Engineer: An exposed tyrosine sits on a strand of this target, a leucine-rich repeat protein from Selaginella moellendorffii, with arginines nearby.

The target sequence is: MRLSSNIITGRIPPELGQLTQVTGLYLDDNAIAGEIPRSLANLTSLQRMNLAQNRLTGKIPVEFLALKRLRYLNVSHNQLTGAIPDGAPLSTMDPENFAGNPGLCGKPLSPCPTKP

The starting antibody Fv is: VH: DVQLQESGPSLVKPSQTLSLTCSVTGDSITNGSWSWIRKFPGNRLEYMGYVFNEGITGYNPSLKSRISITRDTSKNQYYLDLNSVTTEDTATYYCANRRGSYWGQGTLVTVSA VL: DIVLTQSPATLSVTPGNSVSLSCRASQSLFFELHWYQQKSHESPRLLIKAADTRMSGIPSRFSGSGSGTDFTLSINSVETEDFGMYFCQQKLEKLYTFGGGTKLEIK

Backbone model:
């Protein structure tokens, strides 16, 4: 599924998690807002997800650690926050694919701040 | 408006270290990742490696024991060090942002006794 | 390791004619195949990102297509400034490897 570089607004529908045979999900370069639905972790065949260059907020769902086939995730240039879920496959991904989210931290980016 | 410029020696002797500097203007090297690429005689391109924020690096396995890519954010520069060069390292060396939208002009480095 | 095989190695064309350049990958790249142009004595220039997305300022006679393992760069009505080297590059893995290149030259 590829809907890149359009003027799509609104939120990612949680119902996209029902498309269990999808191997690639490309929603990059739109005006999509809101949080990333945890139901996208139901896409167990997913190998690539590109959500870059949108207005996404909130955290990357911890449930994404269950995406055992996921080789590529790009969430760069959004408004995401919090720690990137700690573990494979996310911790080994390209750090540039998480850049442009001032609130994100943790592997493959710099460690999250700790209080002194 | 982003510009990259390679600098360093054009001739290096075998077994020495090849050291190059990339000077970046129009953007901060703390934004994103920065790469070194080389073009051999015969027009083959080889991706050598990259440096990211906080000094996180990735190196081509064929070069891993010989290559170091570092940066100096106060000078807005990043660097290539390639150790123990041979004549097979003769190439044109380019710096580029990792996305490939900005490239330096390239510098030919000849490795010869 | 991902191997990119470009064909043909050399393509001779009369200006005004159209051409297609091939890049084949040893494993699926999905859409992470990118095309560069390099003219004599110039640096590589990114033409097409993500298989089919033309970069700003690139003439519409350049187009990209394909997904998975088979990708094509098409140049409709080749102009004299188009001669030079064309490279494909994968960005699926962190080390962004290149194909061997296709030389586009005047017939």
């Amino acid at each position: 599924m590829r809907l890149s570089s359009n003027i799509i607004t609104g939120r990612i529908p949680p119902e996209l998690g029902q498309l269990t045979q999808v191997t690639g999900l490309y929603l990059d370069d739109n005006a999509i807002a809101g949080e990333i639905p945890r139901s996208l972790a139901n896409l167990t065949s997913l190998q690539r997800m590109n959500l870059a260059q949108n207005r996404l907020t909130g955290k990357i769902p911890v449930e994404f650690l269950a995406l055992k086939r996921l080789r590529y995730l790009n969430v760069s240039h959004n408004q995401l926050t919090g720690a990137i879920p700690d573990g494979a496959p996310l911790s080994t991904m390209d750090p540039e694919n998480f850049a442009g989210n001032p609130g994100l931290c943790g592997k493959p980016l710099s460690p999250c701040p700790t209080k002194p | 408006d982003v510009q990259l410029q390679e600098s360093g020696p054009s001739l290096v002797k075998p077994s020495q270290t090849l050291s190059l500097t990339c000077s970046v203007t129009g953007d901060s090297i703390t934004n994103g990742s920065w790469s070194w690429i080389r073009k051999f005689p015969g027009n083959r391109l080889e991706y050598m490696g990259y440096v990211f924020n906080e000094g996180i690096t990735g190196y081509n396995p064929s070069l891993k024991s010989r290559i170091s890519i570092t940066r100096d954010t106060s000078k807005n520069q990043y660097y290539l060090d390639l150790n123990s060069v041979t004549t097979e390292d003769t190439a044109t060396y380019y710096c580029a942002n990792r996305r490939g939208s900005y490239w330096g002009q390239g510098t030919l480095v000849t490795v010869s006794a | 390791d991902i191997v990119l095989t470009q064909s043909p190695a050399t393509l001779s064309v009369t200006p005004g004619n159209s051409v297609s350049l091939s890049c084949r990958a040893s494993q699926s790249l999905f859409f992470e195949l990118h095309w560069y142009q390099q003219k004599s004595h110039e640096s590589p220039r990114l033409l097409i990102k993500a298989a089919d997305t033309r970069m700003s300022g690139i003439p519409s006679r350049f187009s990209g297509s394909g997904s998975g393992t088979d990708f094509t760069l098409s140049i409709n009505s080749v102009e004299t400034e188009d001669f030079g080297m064309y490279f494909c590059q994968q960005k699926l893995e962190k080390l962004y490897t290149f194909g061997g290149g296709t030389k586009l030259e005047i017939k």

Analyst: That is target Y26, near R2 and R48, and the light chain covers it. The heavy chain faces target D94, P95 and E96. Numbering is sequential along each chain. All structures and binding effects here are computed, not measured.

Engineer: With heavy I56F + light F31L + light A50Q, would the complex be more or less stable?

Analyst: More stable, by prediction, so this becomes the parent sequence. In CDR-H2, I56 only grazes target P108, whereas F56 lies against D94 and P95. Light Q50 hydrogen-bonds to target D28, replacing alanine's backbone bond to R2, and L31 keeps phenylalanine's contacts. Nearby, light K49 gains a salt bridge to target D29, while light E93 loses one to R71. No single mutation can take the credit.

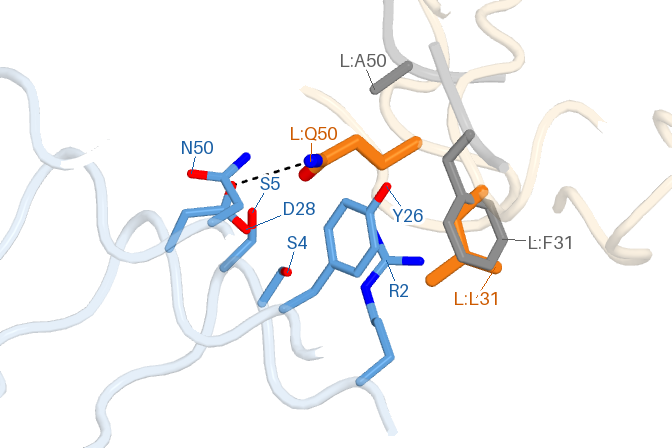
Light F31L + A50Q near target R2, Y26 and D28, with old side chains gray, new ones orange and target residues blue. Only one of the repeated predictions is pictured each time, with dashes for its possible hydrogen bonds; only those that persist from model to model count as bonds in the text.

Engineer: Does light F30L + L92I weaken or strengthen binding?

Analyst: It weakens predicted binding greatly. F30, in CDR-L1, covers target T23, G24, Q47 and R48, and L92, in CDR-L3, also rests on R48. The design cannot be placed reliably, so I can only infer that the flat ring or leucine's shape matters.

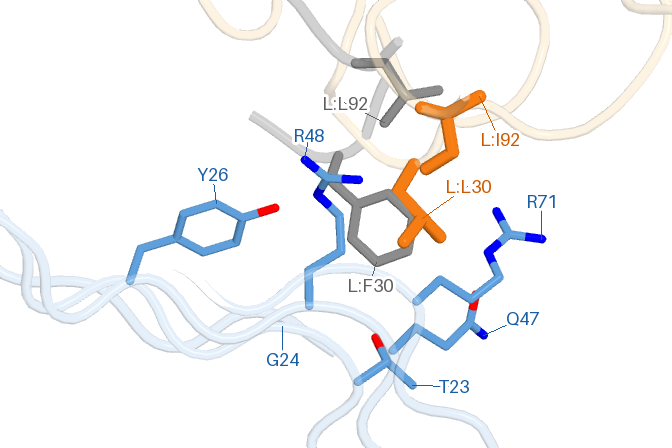
Light F30L + L92I beside target T23, G24, Q47 and R48.

Engineer: I'm tempted to drop light D52S + K94R. Would I miss a better binder?

Analyst: Yes, it is predicted to bind better and becomes the parent sequence. Light K94 hardly reaches target D94, but arginine forms a salt bridge there and hydrogen-bonds to the T92 backbone. That probably outweighs the salt bridge to target R2 lost with light D52, in CDR-L2.

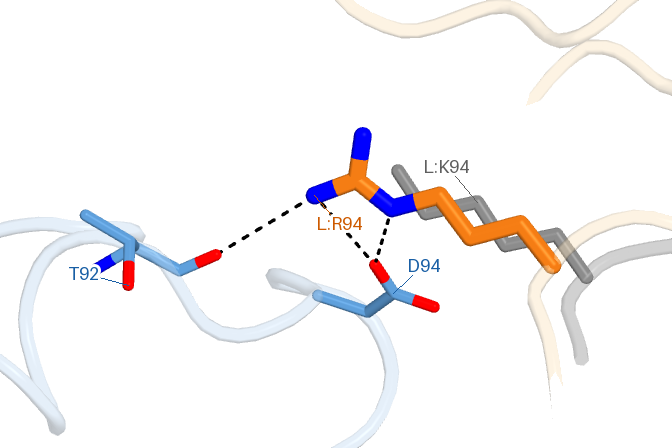
Light K94R with target T92 and D94.

Engineer: How would light F30S + L92I affect the stability of the complex?

Analyst: It is modelled as far less stable. Serine is too small to replace the ring across target T23, G24 and Q47, and isoleucine branches close to the backbone where L92 meets R48. Either could be responsible, and there is no dependable structure to inspect.

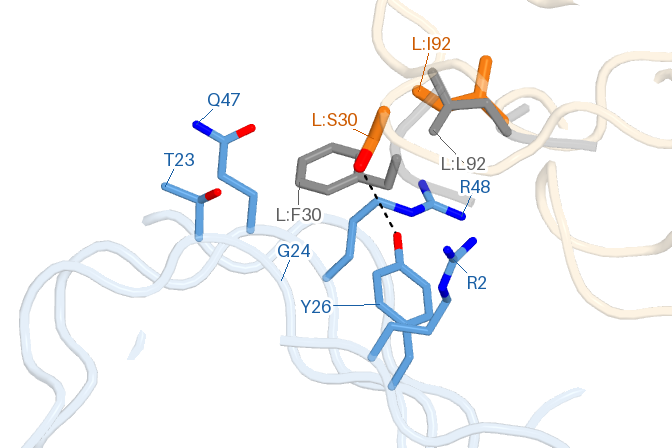
Light F30S + L92I near target T23, Y26, Q47 and R48.

Engineer: Is binding weaker or stronger with heavy F52W + heavy R98Y + light E32D?

Analyst: Much weaker, the prediction says, with no trustworthy placement. In the parent sequence, heavy F52 rests on target P95 and E96, heavy R98 pairs with D94 and E96, and light E32 holds Y26 and R48. Added bulk, lost charge and shorter reach are all suspects.

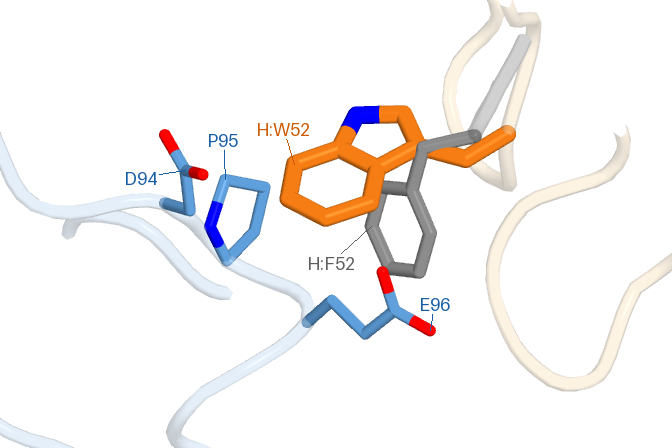
Heavy F52W, overlaid on the parent pose, beside target D94, P95 and E96.

Engineer: Would dropping heavy F56Y + light Q50R cost me a better binder?

Analyst: No, expected binding falls sharply. Tyrosine adds a hydroxyl to the ring on target D94 and P95. Arginine might seem suited to target D28, Q50's partner, but it is longer and would lie near R2. With the binding mode unresolved, the cause stays open.

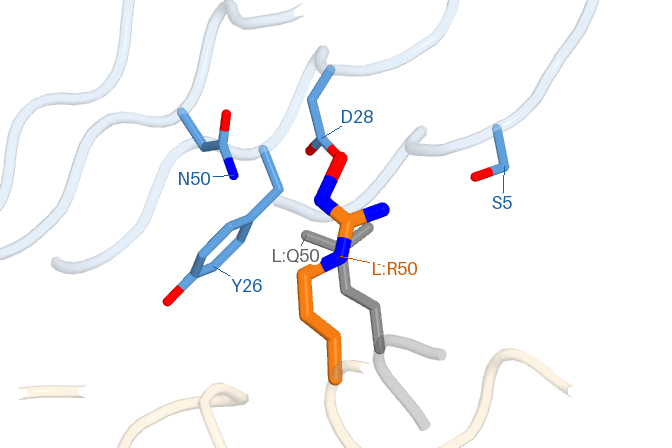
Light Q50R near target S5, Y26, D28 and N50.

Engineer: If light L31W goes in, is the complex more or less stable?

Analyst: More stable, as computed, and it joins the parent sequence. Leucine touches just target Y26, while tryptophan spreads over M1, R2, G24 and Y26. This lone mutation earns the credit, probably because its broad ring buries more of that surface.

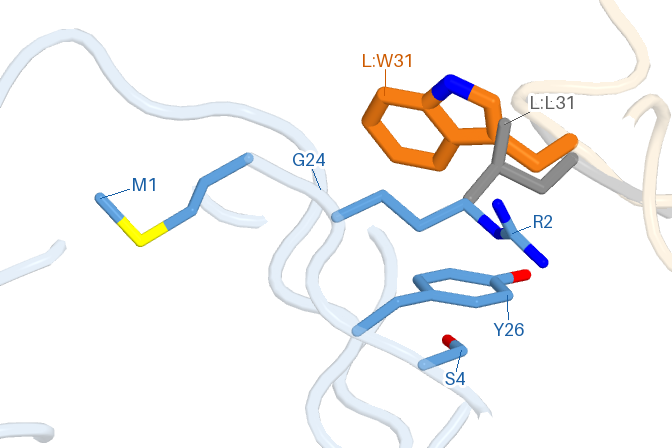
Light L31W with target M1, R2, G24 and Y26.

Engineer: Does heavy S33T + light W31F + light S52F strengthen or weaken binding?

Analyst: It weakens it in the model. Light F31 gives up target M1 and G24, consistent with a preference for the larger ring. Light S52, which hydrogen-bonds to target R2 in this parent sequence, gives way to simple packing. In CDR-H1, T33 keeps a hydrogen bond to target E96 but loses the backbone one. Each may contribute.

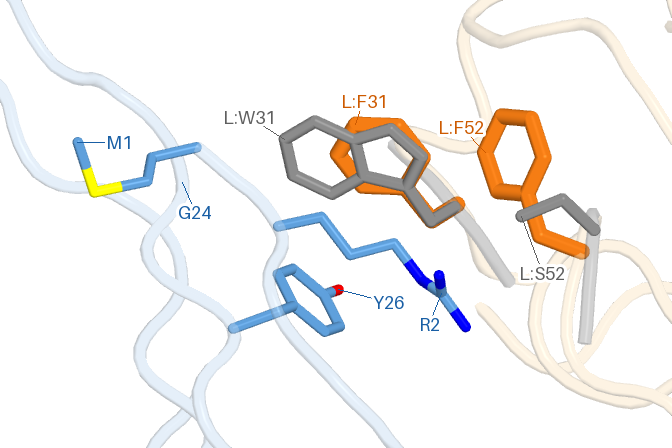
Light W31F + S52F beside target M1, R2, G24 and Y26.

Engineer: Suppose I drop heavy R98Y + R99N. Am I missing a better binder?

Analyst: No, predicted binding declines steeply, and no convincing complex emerges. R98 forms a salt bridge with target E96, while R99 merely brushes Q53 and H77. Stripping positive charge from CDR-H3 beside an acidic patch is a plausible cause.

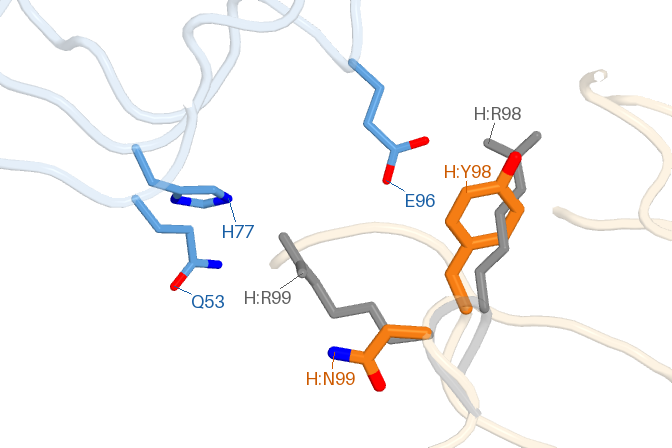
Heavy R98Y + R99N, overlaid on the parent pose, with target Q53, H77 and E96.

Engineer: Would heavy F52L + F56K make the complex more or less stable?

Analyst: Far less stable, by prediction. Both rings lie against target P95, and aromatic faces suit proline well. Leucine only skims that area, and lysine finds no lasting partner despite the nearby acids. Light Q50 also loses its bond to target D28.

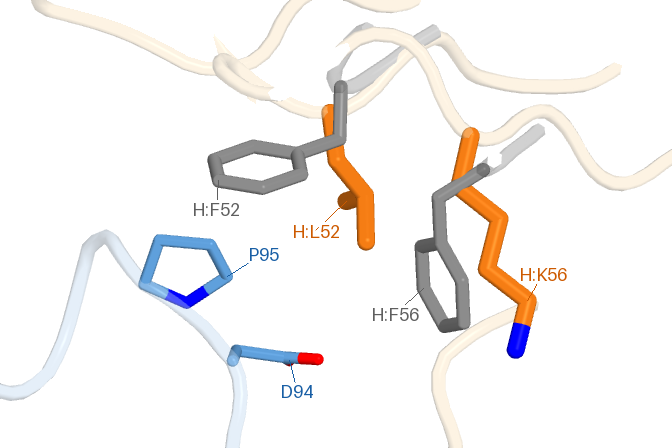
Heavy F52L + F56K, with the parent overlaid on the new pose, near target D94 and P95.

Engineer: Which way does heavy F52M + light L92I move binding?

Analyst: It is modelled as much weaker. Methionine leaves target P95 and E96 for D94, which heavy F56 no longer touches. Light I92 still leans on target R48 but loses the backbone hydrogen bond. Every design carrying it has fared badly, though always alongside another mutation.

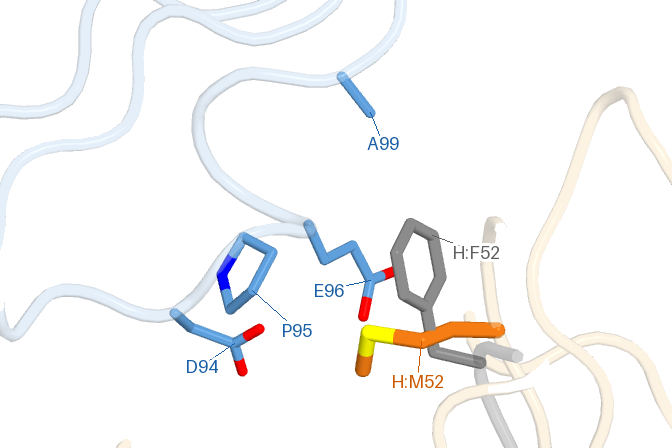
Heavy F52M beside target D94, P95 and E96.

Engineer: If I drop heavy F52Y + light L92F, do I miss a better binder?

Analyst: Yes, computed binding improves, making this the parent sequence. Heavy Y52 stays on target P95 and E96, and light F92 keeps both the packing and the backbone bond with R48. A ring may suit arginine's flat end, but the unchanged contacts don't explain the gain.

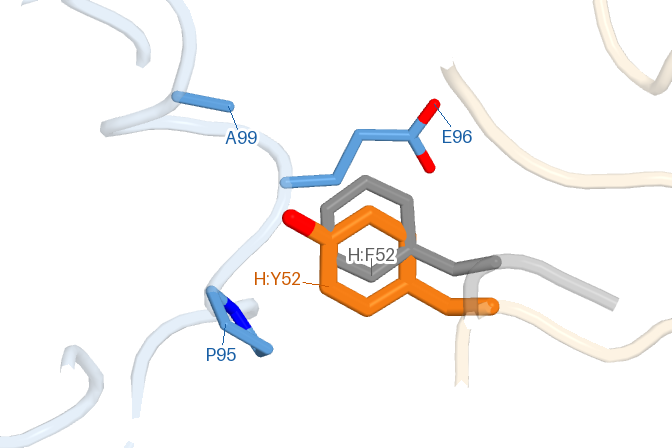
Heavy F52Y with target P95, E96 and A99.

Engineer: With heavy S101P + light S52D, does the complex gain or lose stability?

Analyst: It gains predicted stability, and both are carried forward. Light D52 turns a hydrogen bond with target R2 back into a salt bridge. Neither residue at heavy 101 holds the target, yet heavy R99 now forms salt bridges with D94 and E96. Proline may stiffen CDR-H3 helpfully, though its effect isn't isolated.

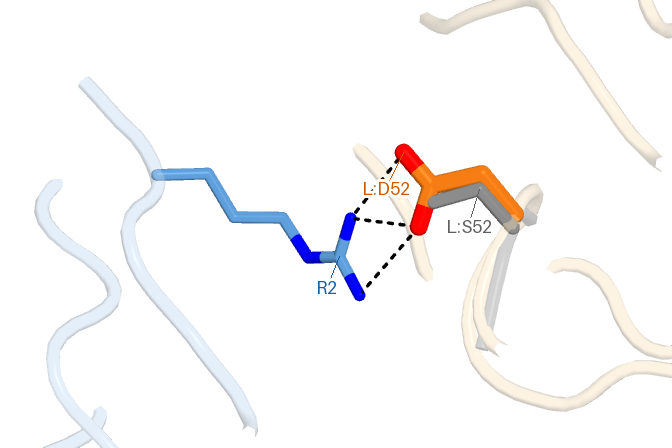
Light S52D beside target R2.

Engineer: Does heavy R99Q + light F30N weaken or strengthen binding?

Analyst: A large weakening is predicted. Glutamine still touches target E96 but loses the salt bridges and a hydrogen bond to N97. Asparagine makes only glancing contact where F30 covered T23, G24, Q47 and R48, and neighboring light W31 and E32 lose contacts too.

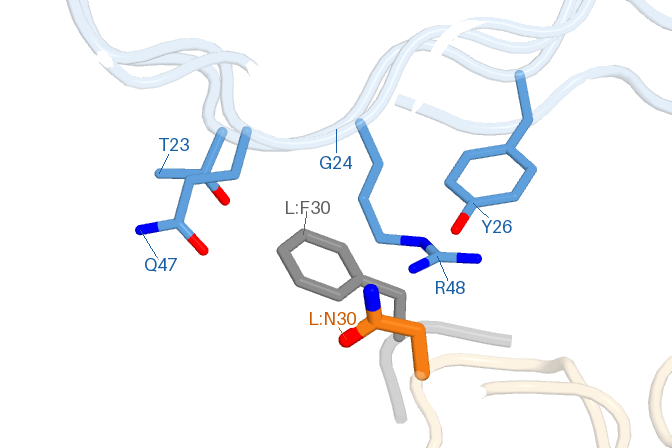
Light F30N near target T23, G24, Q47 and R48.

Engineer: I'm tempted to drop heavy F56K + light Q50A. Would that mean missing a better binder?

Analyst: No, it is expected to bind far worse. Lysine abandons target D94 and P95 for a hydrogen bond to the P108 backbone. Alanine keeps the backbone bond to R2 but cannot reach D28. Light R94 also loses its salt bridge to target D94.

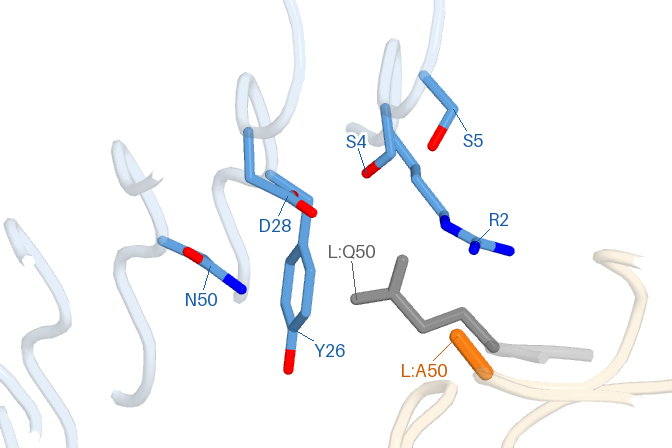
Light Q50A near target R2, Y26 and D28.

Engineer: Which design is best overall?

Analyst: The parent sequence carrying heavy F52Y + I56F + S101P and light F31W + A50Q + L92F + K94R. It is predicted to bind far better than the start, with a confidently modelled interface.

Its sequence is: VH: DVQLQESGPSLVKPSQTLSLTCSVTGDSITNGSWSWIRKFPGNRLEYMGYVYNEGFTGYNPSLKSRISITRDTSKNQYYLDLNSVTTEDTATYYCANRRGPYWGQGTLVTVSA VL: DIVLTQSPATLSVTPGNSVSLSCRASQSLFWELHWYQQKSHESPRLLIKQADTRMSGIPSRFSGSGSGTDFTLSINSVETEDFGMYFCQQKFERLYTFGGGTKLEIK

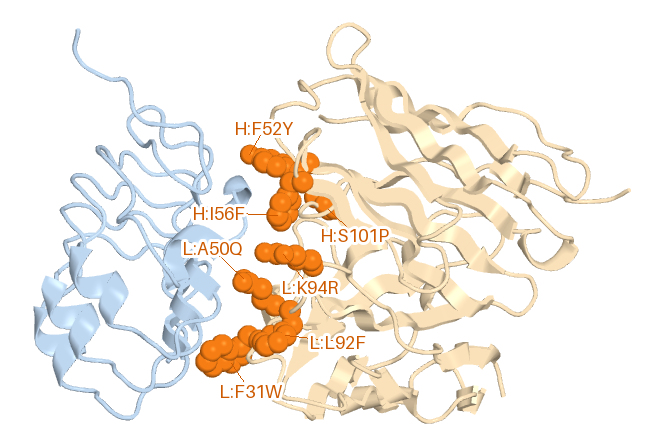
The whole final complex, with the target pale blue, the binder pale orange and side chains that differ from the start as orange spheres.

Engineer: So what does this target want from a binder?

Analyst: The predictions favor aromatic rings backed by complementary charges. Around target Y26 and R48, that means phenylalanine at light 30 and 92, tryptophan at light 31 and glutamate at light 32. Light D52 pairs with target R2, and light Q50 and K49 meet D28 and D29.

Target P95 suits rings at heavy 52 and 56. Its acidic neighbors, D94 and E96, suit arginines at heavy 98, heavy 99 and light 94, plus hydrogen bonds from heavy S33, with heavy P101 perhaps supporting the loop.

The predictions disfavor replacing those rings with smaller, flexible or charged side chains, removing the CDR-H3 arginines, and putting isoleucine at light 92. Most of that evidence comes from combined mutations, so the firmest single lesson is tryptophan over leucine at light 31.